Designing a minibinder against the GNL1 SEC7 domain

The target is the SEC7 domain of the ARF guanine-nucleotide exchange factor GNL1 from Arabidopsis thaliana.

Target sequence: FVRKVKHIKKKLMLGADRFNRDPNKGLQYLQGVHLLPEKLDPKSVACFFRYTCGLDKNVMGDFLGNHDQFCIQVLHEFAKTFDFQNMNLATALRLFVGTFKLSGEAQKIHRVLEAFSERYYEQSPHILIDKDAAFVLAYSIILLNTDQHNAQVKTRMTEEDFIRNNRTINGGADLPREYLSEIYHSIRHS

Starting binder: SVDIDDLDPEELEDYLAKMAFIAVLIELLDLIFRGGGEEYNASVHLSSKNFAELIQILADFKRAKTAEEYRALRAQIEALFAQVKKEAQ

Computed backbone of the complex, before any changes:
């Protein structure tokens, strides 16, 4: 049993190494050694990404942010592997985008935030009215981060500005001040 | 992806107007996230007022359903884009 686990770990490490050099060849290797299905599905690839050590975050990020329909499906399945319960949206977003390299390309950011917000809402519906509110807040957080951490910005958005600028995003209602304040200070001090 | 052949003319018009809005949104966000070029001192950021407007446009976009709504949002984000460029150095 222990020897069988060691062989499986070695195959995963070889697959990870090949994936980092050429994603398609890495996935094909893992199919050939029966660690991924012969008919490749997005959920299996998402689980490989989530639970395999040694994957290059840039290669993962390029795959997950790709406009290809299969890659988009993998992105959504990948988001479903996360547990965001008891996390505010900023904490959850930091956890999610910390597992791969999110490039600054706006199309990739847009797709990533859509998949993230859907999963976050599924697990935390008590404060957000729907996944669209989560999406808008996720964008607001990304934009606040650029405002707070860009060395060239001379006049930064204040906490009161941030709260005011997010009025009505919860389906026409406001989010609690304390929730937005917690998010603001989390971003400011990160 | 959406199968265009499955859409009736009204649904196709709605889809195309939505994609046109998204294209302008992506261009604006590329300016914000990548408009710093090779150095930070050329970076584009949002004033508090422009930030608020972008967040409202995004919220309205998520609720929009019709081509008319998407075209109105496109006009709004094009005006915001122009204002952001004007305020940038």
């Amino acid at each position: 049993f222990v020897r069988k686990v060691k062989h499986i770990k070695k195959k995963l490490m070889l697959g990870a190494d090949r994936f980092n050099r050429d994603p398609n060849k890495g996935l094909q290797y893992l199919q050939g050694v029966h660690l991924l299905p012969e008919k490749l599905d997005p959920k299996s690839v998402a689980c490989f990404f989530r639970y395999t050590c040694g994957l290059d975050k840039n290669v993962m990020g390029d795959f997950l942010g790709n406009h290809d329909q299969f890659c988009i499906q993998v992105l959504h399945e990948f988001a479903k592997t996360f547990d965001f319960q008891n996390m505010n949206l900023a904490t959850a977003l930091r956890l999610f985008v910390g597992t791969f390299k999110l490039s600054g390309e706006a199309q990739k950011i847009h797709r990533v935030l859509e998949a993230f917000s859907e999963r976050y809402y599924e697990q935390s519906p008590h404060i957000l009215i729907d996944k669209d509110a989560a999406f808008v807040l996720a964008y607001s957080i990304i934009l606040l981060n650029t405002d707070q951490h860009n060395a060239q910005v001379k006049t930064r958005m204040t906490e009161e500005d941030f709260i005011r600028n997010n009025r009505t995003i919860n389906g026409g209602a406001d989010l609690p001040r304390e929730y937005l304040s917690e998010i603001y200070h989390s971003i400011r001090h990160s | 992806s959406v199968d265009i052949d499955d859409l009736d003319p009204e649904e196709l018009e709605d889809y195309l107007a939505k994609m046109a809005f998204i294209a302008v949104l992506i261009e604006l966000l590329d300016l914000i996230f990548r408009g710093g070029g090779e150095e930070y001192n050329a970076s584009v950021h949002l004033s508090s007022k422009n930030f608020a407007e972008l967040i409202q446009i995004l919220a309205d976009f998520k609720r929009a359903k019709t081509a008319e709504e998407y075209r109105a949002l496109r006009a709004q984000i094009e005006a915001l884009f122009a204002q952001v460029k004007k305020e940038a150095q």

The structures and binding effects described here, however plausible, are computed rather than measured.

Step 1 makes F33L, A42G and A52G in the starting binder, our first template. F33, in helix 1, rests against target I109, I142, L143 and T146; loop residue A42 has no steady partner; and A52, in helix 2, meets target N165. In the model, these edits render the binder stickier toward the target. L33 only brushes the old partners and target G104, the glycines graze target Q152 and N165, and binder F51 gains target L144. Smaller side chains may let the binder settle better, though no edit can be credited alone. All three enter the template.

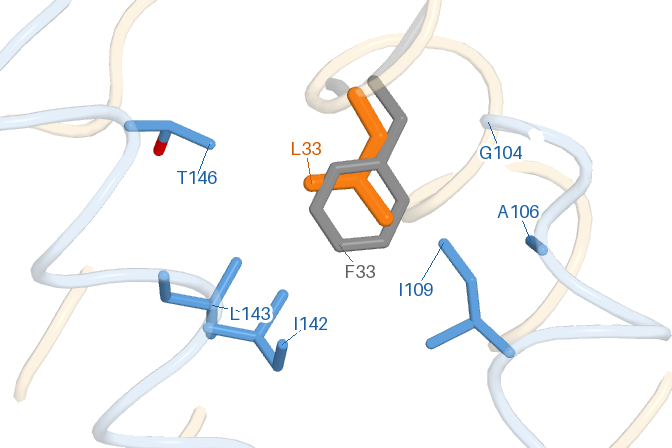
F33L, with the old side chain gray, the new one orange, and target residues including I109, I142, L143 and T146 blue. Only one of the repeated predictions is pictured each time, with dashes for its possible hydrogen bonds; only those that persist from model to model count as bonds in the text.

Step 2 tries G52T, A59Y and K62R along helix 2. G52 grazes target N165, A59 sits on target V136, and K62 lies against target F135 and salt-bridges D132. This variant's predicted affinity sinks below the template's. Yet T52 hydrogen-bonds to N165, Y59 reaches target I169 and the G172 backbone, and R62 adds a bridge to target E114. Leaving V136, or losing contacts elsewhere, may outweigh these gains. The template stays.

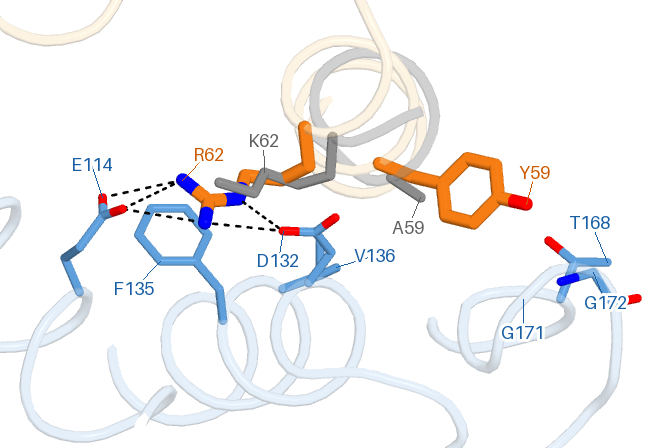
K62R and A59Y, with target residues including E114, D132, F135, V136 and G172.

Step 3 combines S1D, I26A and K62R. The S1 backbone hydrogen-bonds to target Q69, I26 in helix 1 covers target A106, Q107 and H110, and K62 pairs with target D132. Where these edits are made, modelled affinity is preserved. D1 and A26 make only faint contacts, while R62 again bridges to target E114. Gains and losses may cancel, and nothing is kept.

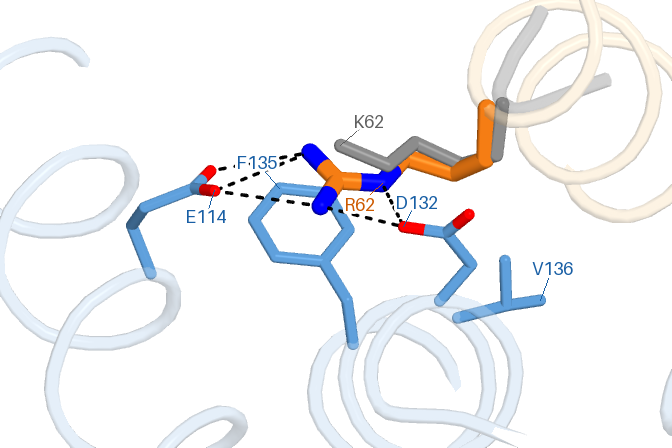
K62R beside target E114, D132, F135 and V136.

Step 4 makes F51M alone. F51, in helix 2, nestles among target S140, L143, L144, M157, F162 and N165. With this edit, the binder is predicted to bind the target as before. M51 retains only L143 and M157, so a flexible hydrophobic side chain may cover the essential part of this patch. The template keeps F51.

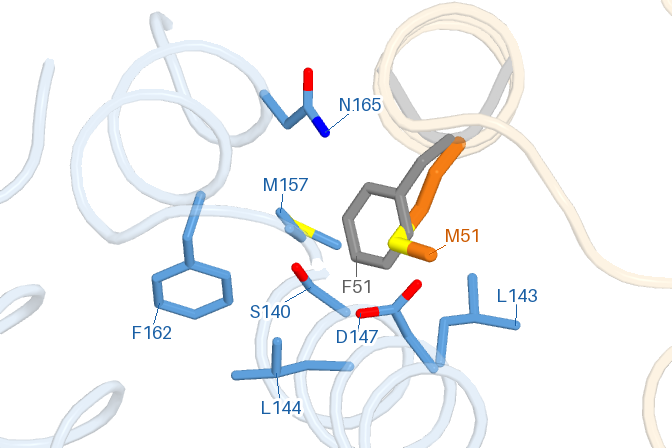
F51M among target S140, L143, L144, D147, M157, F162 and N165.

Step 5 brings D30N, H45W and R63D. D30 hydrogen-bonds to the backbone of target A106, loop residue H45 meets target V153 and D147, and R63 skims target T168, G171 and G172. In silico, these edits should not alter affinity. N30 keeps the backbone bond, which needs no charge; W45 keeps V153 but loses the hydrogen bond to D147; and D63 has no steady partner. The retained contacts may suffice. None of the edits is carried forward.

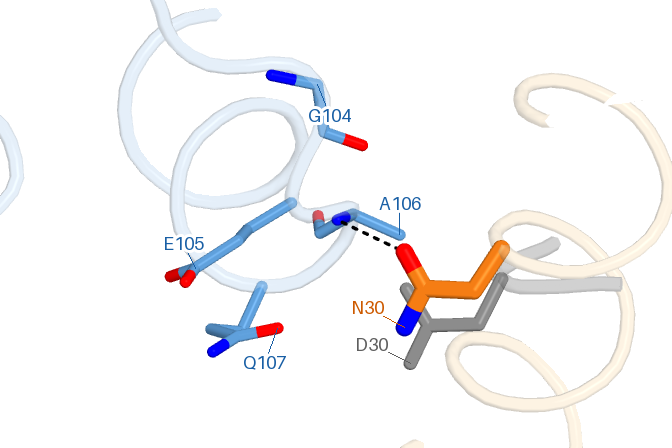
D30N beside target G104, E105, A106 and Q107.

Step 6 makes I26F alone, replacing the side chain that covers target A106, Q107 and H110. I26F is expected to raise affinity slightly. F26 has the same three partners, so the likely reason is fit: a broad, flat ring may cover this surface better than a branched chain. F26 joins the template.

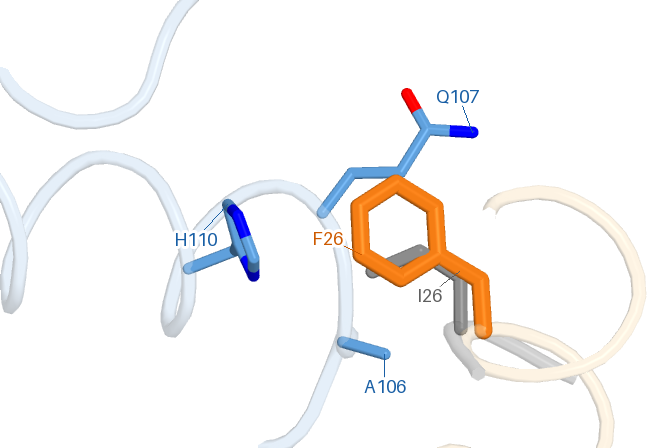
I26F against target A106, Q107 and H110.

Step 7 tries L29M, S43N and L58I. L29 and L58 lean on target Y139 from helices 1 and 2, and loop residue S43 hydrogen-bonds to target N150. As modelled, the edits render the binder slightly stickier. M29 and I58 both keep Y139, adding target L143 and F135 respectively, while N43 merely brushes target Q152. Wider hydrophobic packing plausibly outweighs the lost bond, though the contributions cannot be separated. All three enter the template.

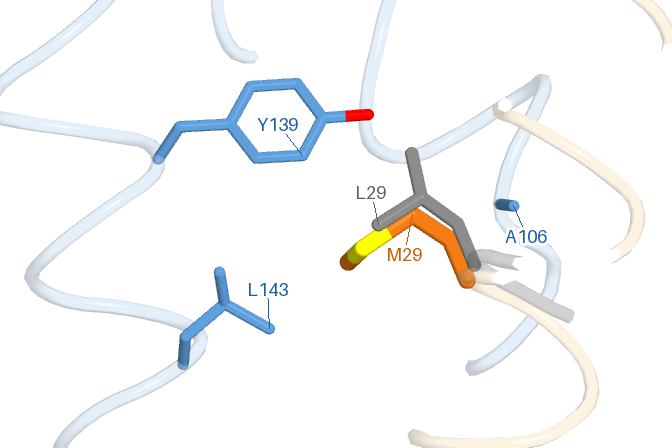
L29M with target A106, Y139 and L143.

Step 8 combines F26H, S48R and K62R. F26 covers target A106, Q107 and H110; S48, in helix 2, touches target D161 and hydrogen-bonds to N165; and K62 now bridges both target E114 and D132. Predicted affinity stays about level with the template's. H26 adds a hydrogen bond to H110, R48 salt-bridges D161, and R62 repeats the lysine's contacts. The new polar pairs may only repay the cost of shedding water. The template is unchanged.

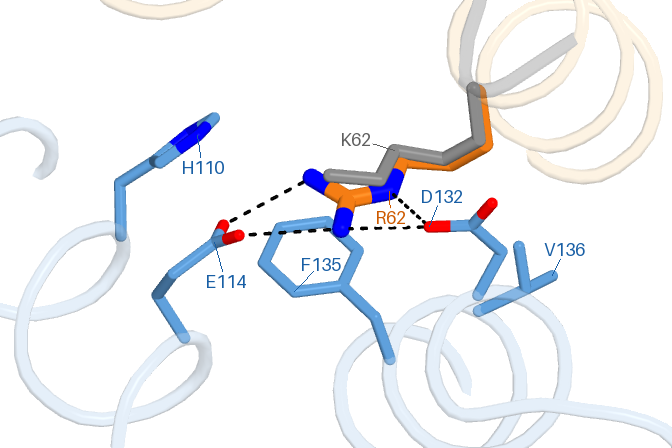
K62R with target H110, E114, D132, F135 and V136.

Step 9 makes L25S, G42N and A59F. L25 grazes target H110 and Y139, G42 grazes target Q152, and A59 sits on target V136. With these in place, computed affinity is preserved. S25 only skims Y139, N42 rests on Q152, and F59 trades V136 for target I169 and G171. Binder F26 and M29 lose some packing, perhaps offsetting the gains. The edits are dropped.

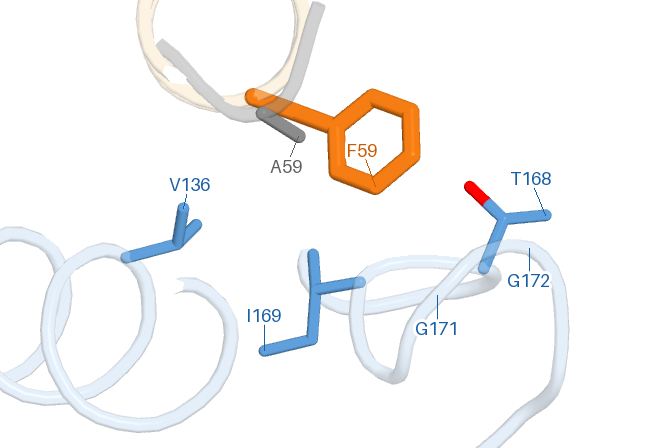
A59F near target V136, T168, I169, G171 and G172.

Step 10 tries K18R, M19E and Q56R. K18 and M19 have no steady partners, while Q56 hydrogen-bonds to target T168. The binder is predicted to bind as before. None of the new side chains holds a steady contact, suggesting that the T168 bond is dispensable. The template stands.

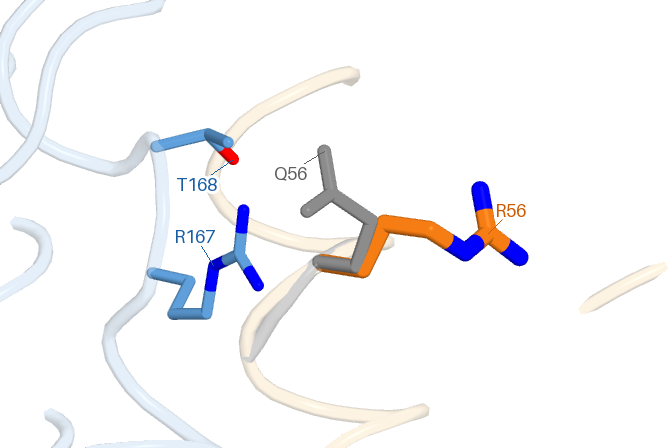
Q56R near target R167 and T168.

Step 11 isolates G52T, at the glycine that grazes target N165. In silico, it should leave affinity unaltered. T52 presses against N165 and hydrogen-bonds to it, but binder S48 loses its backbone bond to N165 and its contact with target D161. One interaction seems to replace another, and G52 stays.

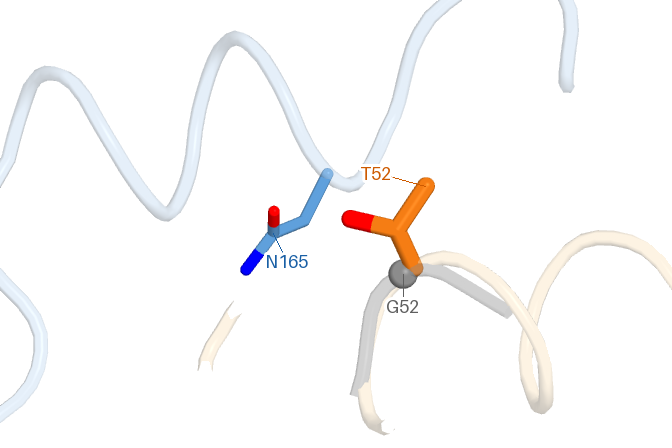
G52T beside target N165.

Step 12 makes S1T at the binder's N-terminus, where serine now only skims target Q69. The edit is expected to leave affinity intact. T1 hydrogen-bonds to Q69, but a bond from a presumably mobile chain end may be worth little. S1 is retained.

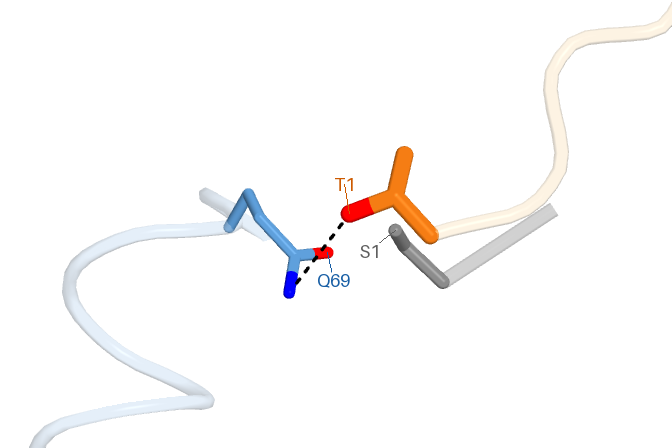
S1T beside target Q69.

Step 13 brings S1Q, F26Y and M29E. S1 skims target Q69, F26 covers target A106, Q107 and H110, and M29 lies on target Y139 and L143. The modelled binder comes out no more or less sticky. Q1 has no steady partner, Y26 keeps the ring's contacts, and E29 leaves L143 but hydrogen-bonds to H110 and Y139. Those bonds may compensate for the lost hydrophobic contact. None of the edits is adopted.

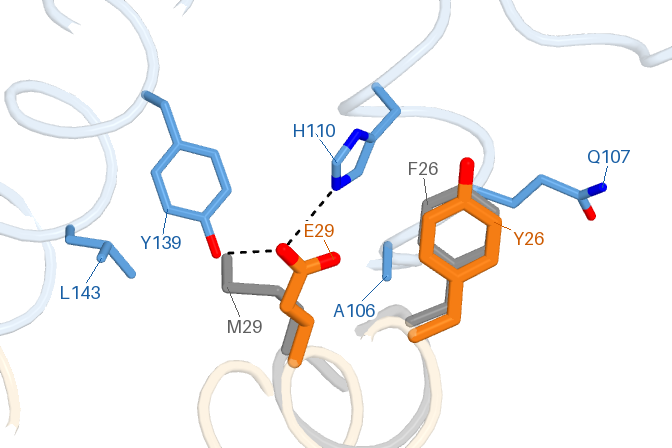
M29E and F26Y with target A106, Q107, H110, Y139 and L143.

Step 14 makes D30R alone, reversing the charge of the residue that hydrogen-bonds to the backbone of target A106. This variant's predicted affinity stays level with the template's. R30 loses the bond and only brushes target A106 and Q107, so that bond appears inessential. The template keeps D30.

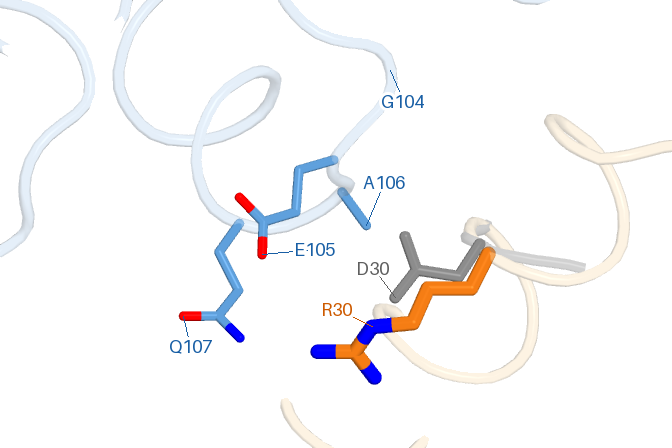
D30R beside target G104, E105, A106 and Q107.

Step 15 makes A59R alone, at the alanine resting on target V136. Where this edit is made, computed affinity is preserved. R59 keeps V136, reaches target T168 and I169, and hydrogen-bonds to T168. Ordering such a long side chain may cost what those contacts earn. A59 remains.

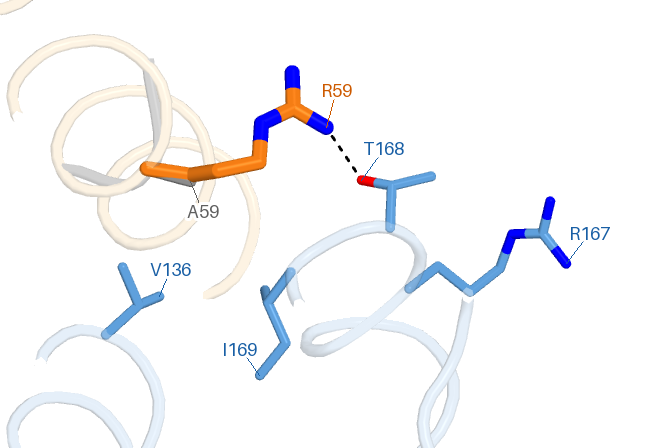
A59R with target V136, R167, T168 and I169.

Step 16 combines G42A, N50D and A59V. G42 grazes target Q152, N50 has no steady partner, and A59 rests on target V136. The binder is now predicted to bind less readily. A42 and D50 behave like their predecessors, V59 adds target I169, and binder L33 loses target I109, a loss also seen in neutral steps. The contacts do not explain the decline, and the template stays.

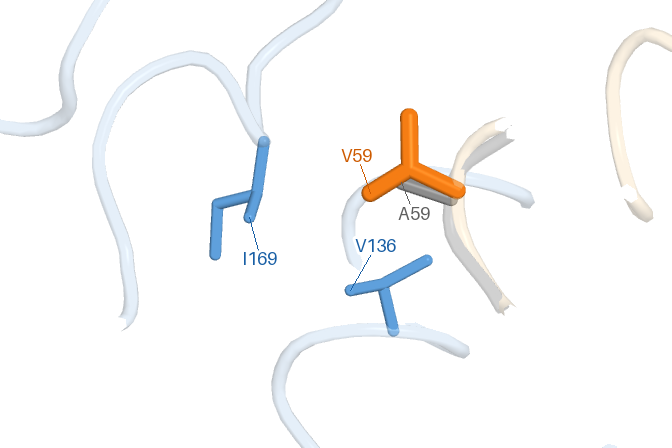
A59V with target V136 and I169.

The best design is the template left by step 7, carrying I26F, L29M, F33L, A42G, S43N, A52G and L58I. It is predicted to bind far better than the starting binder.

Final binder: SVDIDDLDPEELEDYLAKMAFIAVLFELMDLILRGGGEEYNGNVHLSSKNFGELIQIIADFKRAKTAEEYRALRAQIEALFAQVKKEAQ

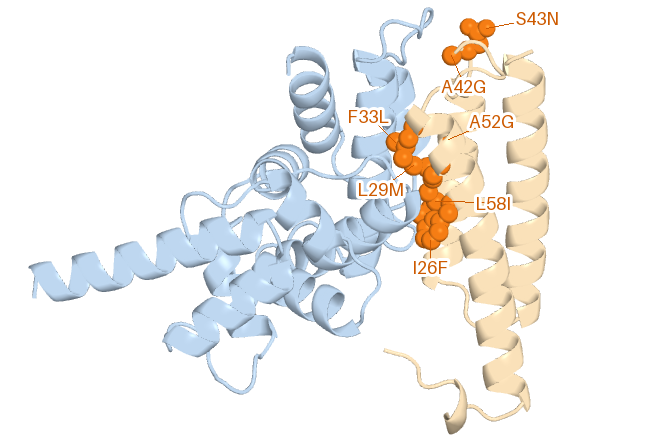
The final complex, with the target pale blue, the binder pale orange, and side chains that differ from the start as orange spheres.

The predictions favor a binder that lays hydrophobic side chains from two helices around target Y139 and L143. In helix 1, they prefer phenylalanine at 26 over target A106, Q107 and H110, the only gain traced to a single edit, and a slight one. M29 and L33 accompany it, each favored only as part of a group. In helix 2, F51, L54, I55 and I58 carry the packing, with methionine tolerated at 51. Between the helices, binder H45 and L46 meet target V153 and L143. Glycines at 42 and 52 belong to the favored combination, although threonine also fits at 52.

Around this core, binder S48 hydrogen-bonds to target N165, and either lysine or arginine at 62 pairs with target E114 and D132. The bonds from binder D30 and Q56 appear replaceable, and extra polar contacts generally bring no predicted gain. Alanine suffices at 59: no larger residue appears in an improved variant, and both declines include one, though neither isolates it. The predictions argue against those two combinations, G52T with A59Y and K62R, and G42A with N50D and A59V, and give little reason to add bulk or charge merely to make more contacts.